Fitting a nanobody to a helix and strand of a Flavobacteriales monooxygenase

How do you grip a surface where greasy side chains sit among amides and charges, without burying a polar group that has no partner? That was the problem posed by this site on an antibiotic biosynthesis monooxygenase from Flavobacteriales. The structures and every effect on binding below were a prediction model's best guesses, and none was measured.

Target: MKNLEVIALIKFKAEQVSEILDSLKVLVEESRKEKGCIKYNLIEDIDTEGHFIMSETWESQEALNLHNQTKHFINFVDLVKEKNAEVIVYKGNNKFH

Starting nanobody: EVQLQASGGGLVQAGGSLRLSCAASGSGFIVITMAWYRQSPGKERELVAKSGVGGIKYADSVKGRFTISNDAAKNTVDLQMNSLKPEDTAVYYCNALTYTIEGRRITTEDVWGQGTQVTVSS

Computed backbone of the complex, before any changes:
């Protein structure tokens, strides 16, 4: 079975970064503990403060569905709403691995 | 699509108890928080209690008398109201903050139930 690759573009305002970093750290740490999580890396955009990329690999669509229902992911969604941030999610398969 | 159905209101004497229940129905959504609000005539709608992954919050006027509880498996939230006072008389509304991932975006929505009347006689 092929793994599911996910790229999430996460856009907070620069002035919000200091107050949201701990929440992003918790999201990364707890997501990496999920059984179906192969990779879960937060990447900070070096050109635009407050913009991040979450680079993820999941064993299956079902693993990603379970992730979306976890407490740590729901907490992140609540934070996105509270801060009026933007999240754009791309899903795909490795083409030439 | 999400719909909320509230029940359990009614008339009760001061010092009595009532239990409100709210059920979310539909598919394709995930609940972030569920809450109870109330509105007395001529006043703004106010938060009574809220429950979610971030914990539970109560309005000061109801602390120690009201208890919110939820059942994630049934997508229900209940409000146990004890030691009721005439000041608790209001229309009570349940609310759910939900999210979906549609296309490429996380979308949130506040959903409101129809109100249920609670009347506390002195």
């Amino acid at each position: 079975m092929k793994n599911l690759e996910v790229i999430a573009l996460i856009k907070f305002k620069a002035e919000q970064v200091s107050e949201i970093l701990d929440s992003l750290k918790v999201l990364v740490e707890e997501s990496r503990k999920e059984k179906g999580c192969i990779k879960y890396n937060l990447i900070e955009d070096i050109d635009t403060e407050g913009h991040f990329i979450m680079s993820e690999t999941w064993e299956s669509q079902e693993a990603l569905n379970l992730h979306n229902q976890t407490k740590h992911f729901i907490n992140f969604v609540d934070l996105v709403k509270e801060k009026n941030a933007e999240v754009i999610v791309y899903k795909g398969n490795n083409k030439f691995h | 699509e999400v719909q909320l159905q509230a029940s359990g209101g009614g008339l009760v004497q001061a010092g009595g108890s009532l239990r409100l229940s709210c059920a979310a129905s539909g598919s394709g959504f995930i609940v972030i928080t569920m809450a109870w609000y109330r509105q007395s005539p001529g006043k703004e709608r106010e938060l009574v209690a809220k429950s979610g992954v971030g914990g539970i919050k109560y309005a000061d006027s109801v602390k120690g008398r009201f208890t919110i509880s939820n059942d994630a498996a049934k997508n229900t939230v209940d409000l146990q109201m004890n030691s009721l006072k005439p000041e608790d008389t209001a229309v009570y509304y349940c609310n759910a903050l939900t999210y979906t991932i549609e296309g490429r975006r996380i979308t949130t929505e506040d959903v409101w139930g129809q109100g249920t009347q609670v009347t506390v006689s002195s």

Numbering is sequential along each chain, with no antibody scheme. Residues from N68 to K91 are always the target's, helical through K81 and strand from E86. All swaps were in the binder: 30 to 33 in CDR1, 53 and 54 in CDR2, and 97 to 110 in CDR3. Each mutant was compared with the parent, the best design up to then.

The first mutant combined G54W, Y99W and R105Q. G54 grazed target N75, Y99 hydrogen-bonded to the N68 backbone while resting on F73 and V77, and R105 formed a salt bridge with E86 and lay against I88. Predicted affinity fell steeply, and no reliable pose emerged. Tryptophan lacks tyrosine's hydroxyl and glutamine lacks arginine's charge, but the blame could not be divided.

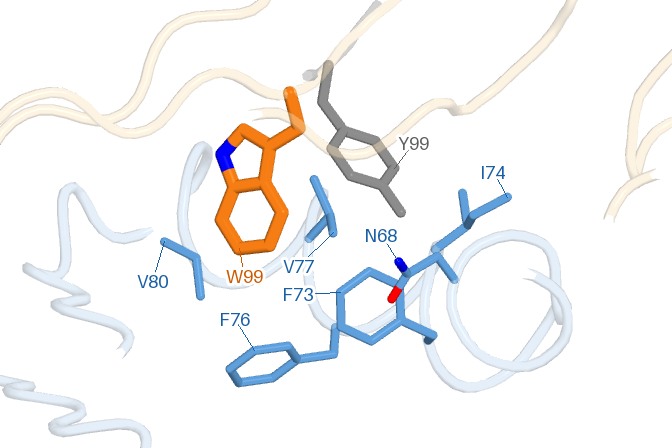
Y99W near target N68, F73 and V77, with the old side chain gray, the new one orange and target residues blue. The close-ups each come from a single predicted structure, whose polar contacts are dashed; some don't hold up in repeat predictions, and the text doesn't count them.

Next came V31A, Y99R and R105Y. V31 only brushed target I74, while Y99 and R105 held the helix and strand as before. The model flagged a probable large affinity loss and could not place the binder with confidence. A charge beside F73 and V77 seemed a poor substitute for a ring, though the other swaps may have contributed.

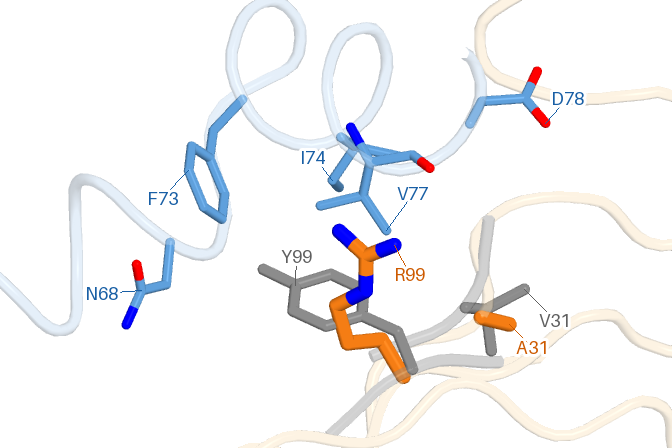
Y99R and V31A, laid onto the parent's pose, near target N68, F73, I74 and V77.

V31I was then tried alone, at that glancing contact with target I74. It was predicted to preserve affinity. Isoleucine hardly reached I74 either, so the extra carbon apparently found little to cover.

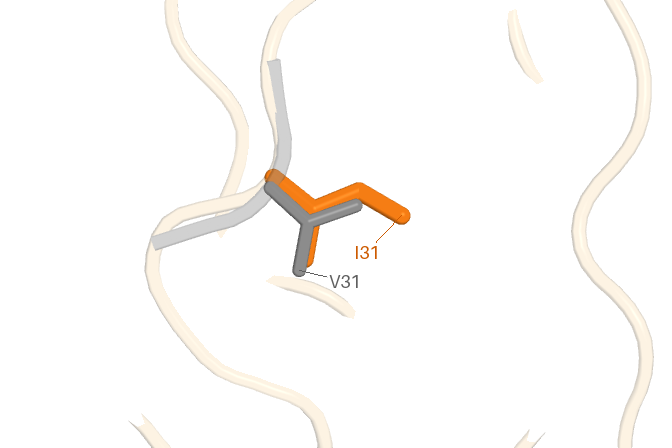
V31I, with no target residue near enough to draw.

Y99Q and T108I replaced the tyrosine on target N68, F73 and V77 and a threonine lying against K81. Computed affinity dropped sharply, with no trustworthy pose. Glutamine can hydrogen-bond but offers no aromatic face. Every Y99 replacement had now lost the pose, which suggested that the tyrosine mattered, although none was tested alone.

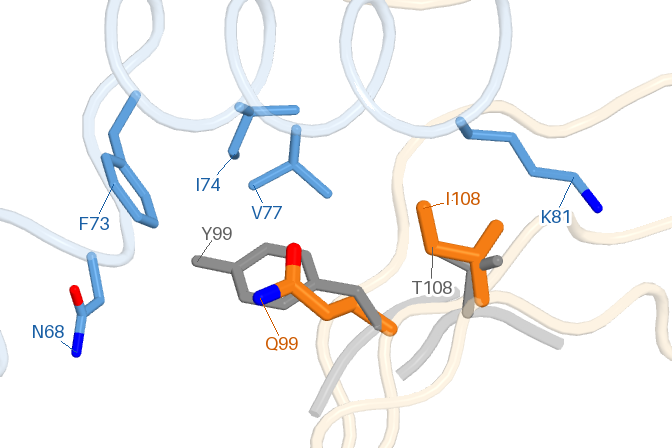
Y99Q and T108I, laid onto the parent's pose, near target N68, F73, V77 and K81.

Another mutant carried V31R, L97Y and R104I. V31 skimmed target I74, L97 leaned on K81, and R104 paired backbone to backbone with V89 while touching Y90. The prediction flagged a heavy loss of affinity. Without a dependable pose, there were no contacts to explain it.

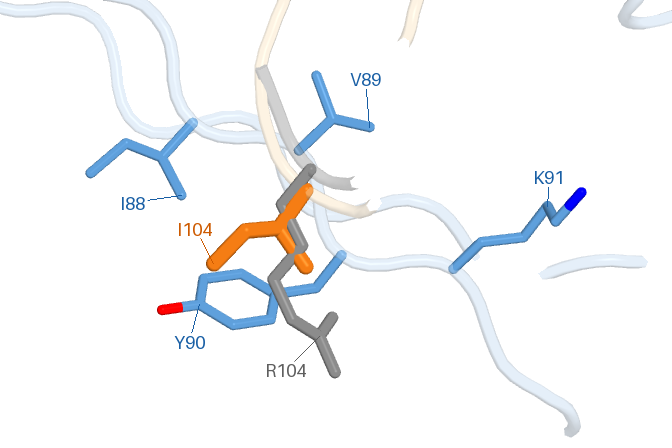
R104I beside target I88, V89, Y90 and K91.

R104K by itself changed the side chain over target Y90, at the backbone bond to V89. Affinity was expected to hold. Lysine kept that bond and lay along I88, V89 and Y90, so arginine's guanidinium appeared unnecessary.

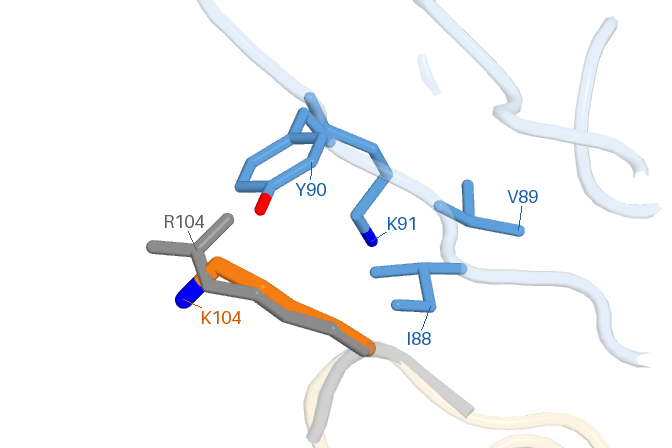
R104K beside target I88, V89, Y90 and K91.

V31I returned with T107V and E109T. V31 was marginal to target I74, and neither CDR3 residue had a lasting target contact. Modelled affinity rose, and this became the parent. The new residues made no new contacts to account for it. Since V31I alone had been neutral, the CDR3 swaps or the combination probably mattered, perhaps because valine and threonine favor an extended backbone.

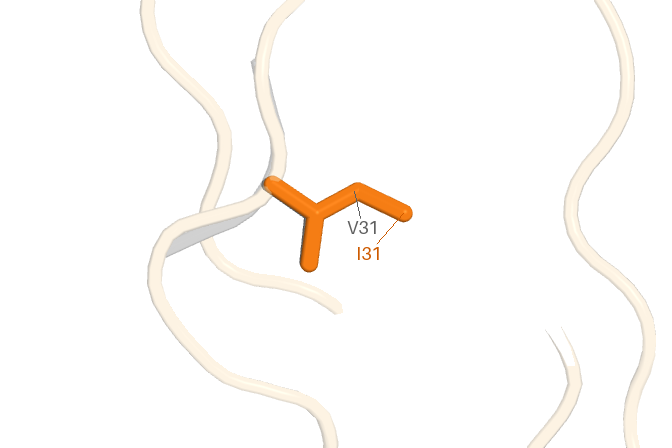
V31I in the triple mutant, with no target residue close enough to show.

I32T came paired with D110S. In this parent, I32 covered target I74, V77 and D78, and D110 just reached K81. The forecast was a large affinity loss. T32 kept I74 and hydrogen-bonded to D78 but left V77, while S110 had no stable contact. The hydrogen bond may not have repaid the lost nonpolar cover, or the weaker attraction to K81 may have hurt.

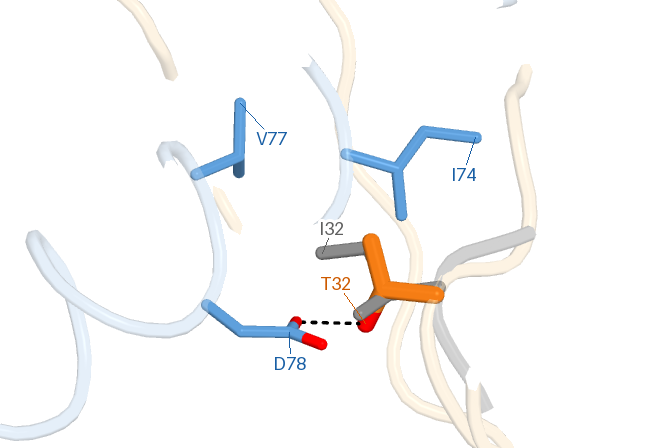
I32T against target I74, V77 and D78.

L97F, R104I and D110L were tested together. L97 rested on target K81, D110 grazed it, and R104 ran along I88, V89 and Y90. They were predicted to reduce affinity greatly. F97 and I104 kept their predecessors' contacts, and L110 made none. Elsewhere, binder V53 traded K71 for D78, I32 lost V77, and R105 lost I88, suggesting a shifted fit. Removing D110 was again a suspect, though unproven.

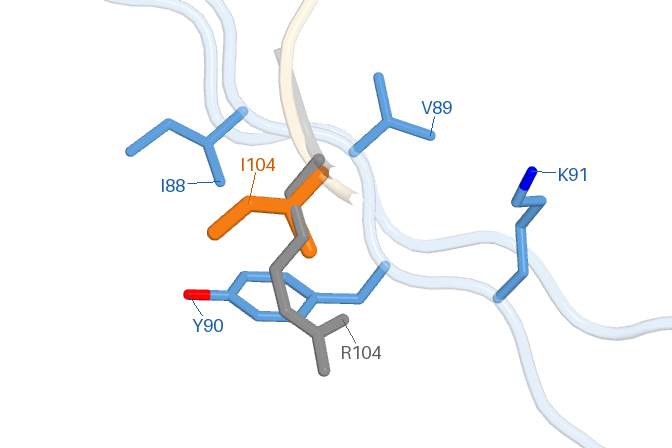
R104I in the mutant with L97F and D110L, beside target I88, V89 and Y90.

Then came I101E, T108G and D110K. I101 lightly touched target N68, T108 sat against K81, and D110 lay at the edge of that lysine. Calculated affinity fell a long way, and the pose became uncertain. Glycine removed a packing side chain and K110 could have repelled K81, but neither effect was isolated.

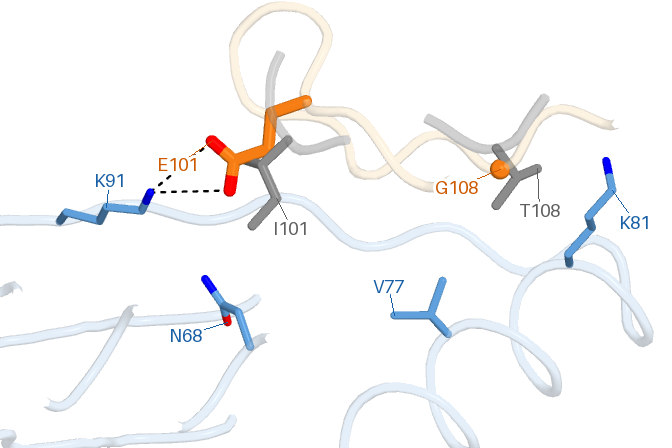
T108G and I101E with target N68, V77, K81 and K91.

The next mutant had I30V, G54S and I101R. I30 spanned target N68, Q69 and I74, while G54 and I101 skimmed N75 and N68, respectively. The model flagged a likely affinity loss. V30 reached only I74, S54 brushed N75 and D78, R101 hydrogen-bonded to N68, and binder I106 picked up F73. The shorter reach at 30 plausibly outweighed those additions.

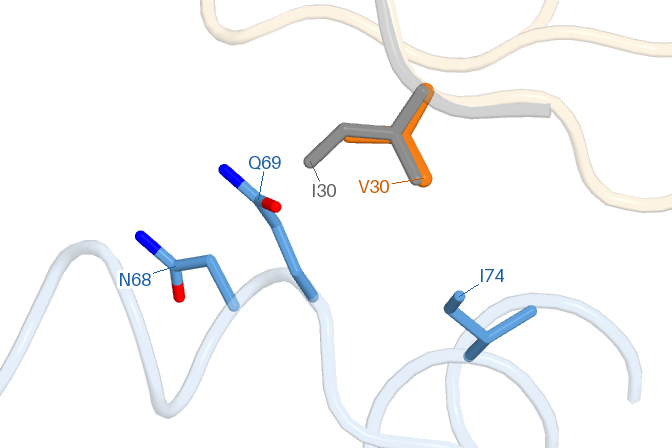
I30V near target N68, Q69 and I74.

G54S was also combined with L97R and R104G. G54 sat at the fringe of target N75, L97 on K81, and R104 along I88 to Y90. This set was predicted to weaken binding. S54 again grazed N75 and D78, R97 hardly met the like-charged K81, and G104 retained only the backbone bond to V89. Lost packing at either CDR3 position could have been responsible.

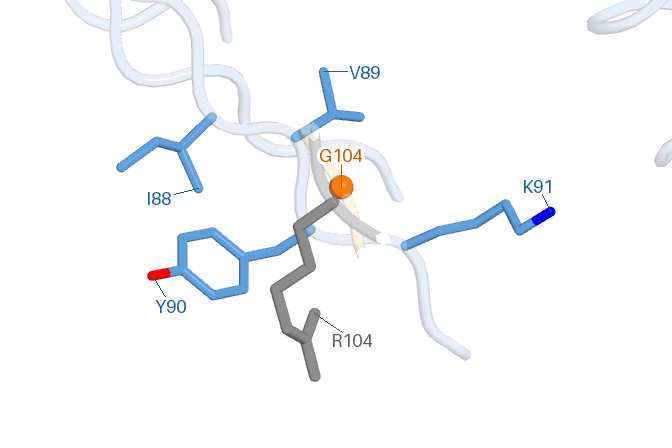
R104G beside target I88, V89, Y90 and K91.

I30T and I31V altered the residue spanning target N68, Q69 and I74 and its neighbor, which barely met I74. Expected affinity went down. T30 held only I74, as valine had, and V31 stayed peripheral. Valine and isoleucine had earlier been interchangeable at 31, so shortening 30 was the likelier cause.

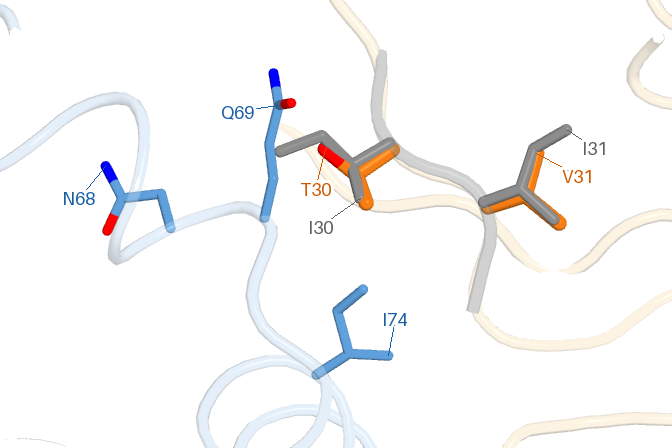
I30T and I31V near target N68, Q69 and I74.

G54N and R105S changed the glycine by target N75 and the arginine on E86 and I88. The prediction suggested little change in affinity, and the parent stayed. N54 hydrogen-bonded to N75, while S105 gave up both contacts and merely brushed V87. Either the salt bridge was worth little or the new bond offset its loss.

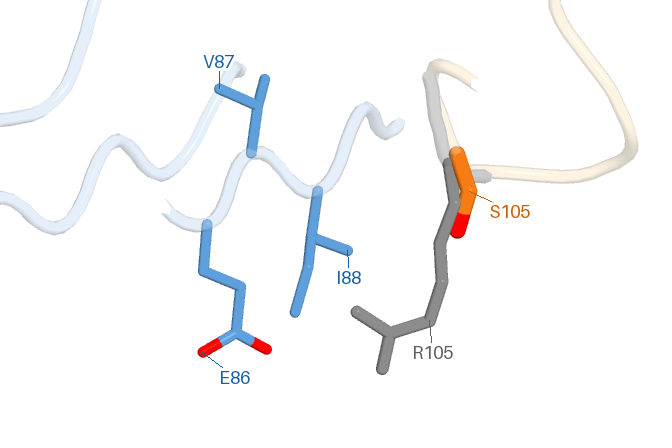
R105S near target E86, V87 and I88.

I30N, G54S and I106L followed. I30 covered target N68, Q69 and I74, G54 skimmed N75, and I106 sat between helix V77 and strand V87. The trio was predicted to cut affinity severely. N30 had no persistent contact, S54 still skimmed N75, and binder R104 lost I88. L106 kept both valines and added a backbone bond to V87, so I suspected the polar residue at 30 most.

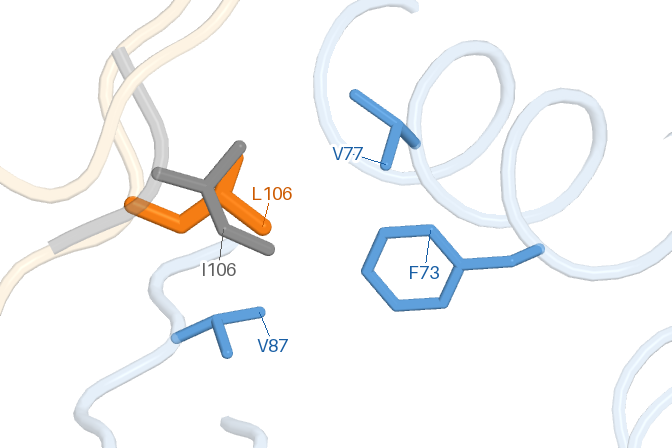
I106L among target F73, V77 and V87.

G54S then appeared alone, at the glycine bordering target N75. Computed affinity stayed about where it was. Serine only grazed N75 and D78, which suggested that the earlier losses involving it came from its companions.

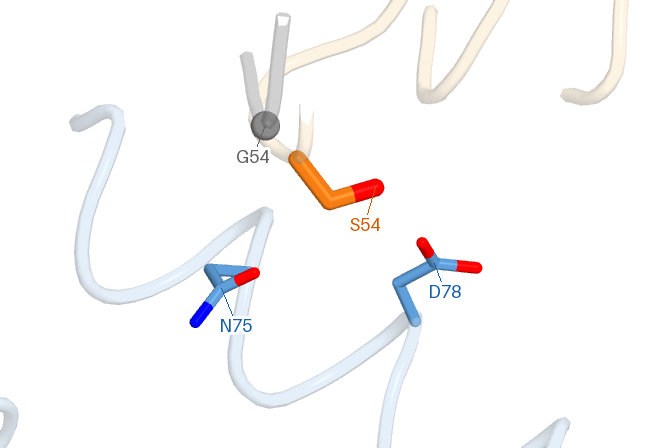
G54S near target N75 and D78.

I101F replaced an isoleucine that scarcely reached target N68. The model flagged a likely affinity gain, and this became the parent. The ring lay against both N68 and V89, and binder I106 gained F73 and a backbone bond to V87. Phenylalanine seemed to bridge helix and strand and seat the loop better, whereas arginine here had only bonded to N68.

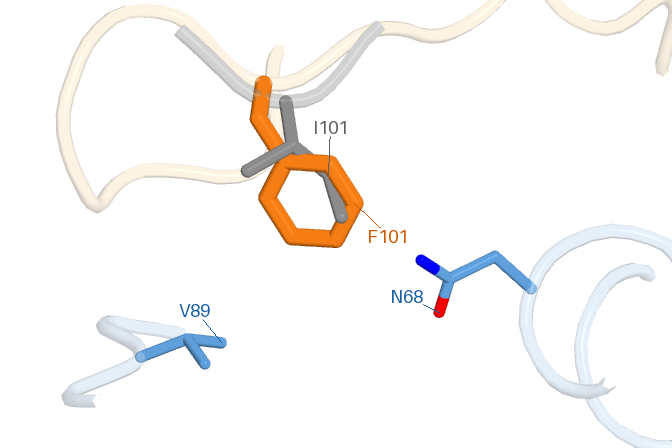
I101F with target N68 and V89.

G54S was retried on this parent, where the glycine still just touched target N75. It was predicted to leave affinity essentially unchanged. Serine's contacts with N75 and D78 remained faint, and it was not kept.

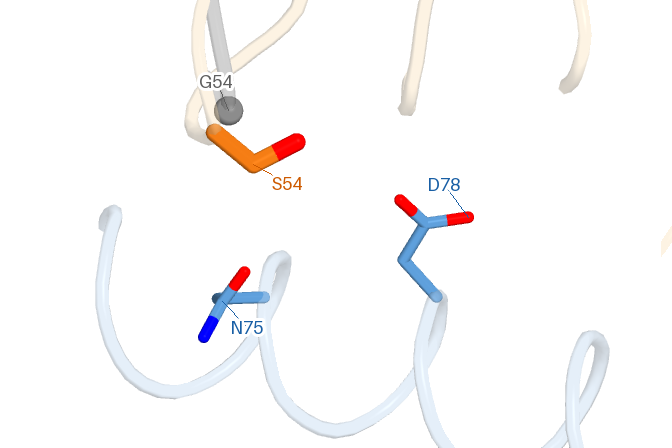
G54S on the F101 parent, near target N75 and D78.

T33S and T98I changed CDR1 and CDR3 residues that had no regular contact with the target. Predicted affinity increased, and both were kept. Neither new side chain engaged the target, so the contacts offered no explanation. An effect on loop shape was possible, but could not be assigned to either swap.

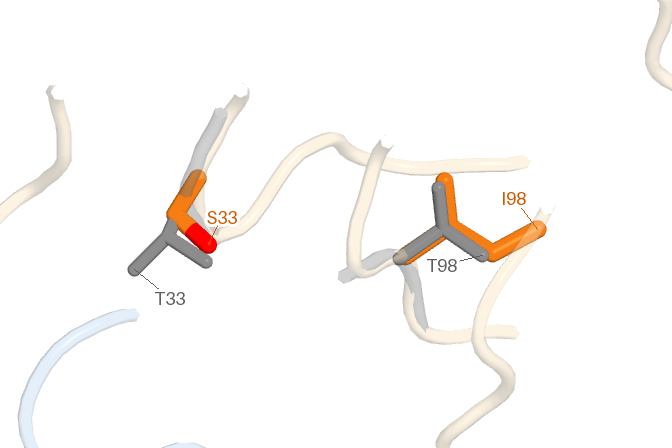
T33S and T98I, with no target residue within drawing range.

That mutant was the best overall, carrying V31I, T33S, T98I, I101F, T107V and E109T. Its modelled interface was confident, and it was predicted to bind far better than the starting nanobody.

Final nanobody: EVQLQASGGGLVQAGGSLRLSCAASGSGFIIISMAWYRQSPGKERELVAKSGVGGIKYADSVKGRFTISNDAAKNTVDLQMNSLKPEDTAVYYCNALIYTFEGRRIVTTDVWGQGTQVTVSS

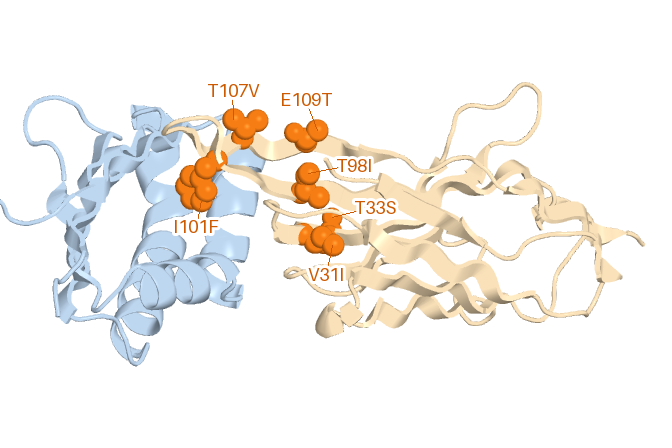
The final complex, with the target pale blue, the binder pale orange and side chains changed from the start as orange spheres.

For this target, the predictions favored broad nonpolar cover of the helix: binder I30 over N68, Q69 and I74, I32 over I74 and D78, and V53 (never varied) over K71, I74 and N75. In CDR3 they favored Y99 on F73 and V77 with its bond to the N68 backbone, F101 across N68 and V89, and an aliphatic residue at 106 between helix and strand. F101 was the only gain traced to a single swap.

Along the target strand, the modelled binder used backbone pairing from 104 and 106, with either arginine or lysine at 104. The R105 salt bridge looked negotiable, at least alongside N54, and modest changes at 31 and 54 were tolerated. Positions off the interface were also worth varying. The predictions argued against replacing Y99, putting shorter or polar residues at 30 or 32, and disturbing L97, T108 and D110 around target K81, especially with positive charge, though all those warnings came from mutants with several swaps.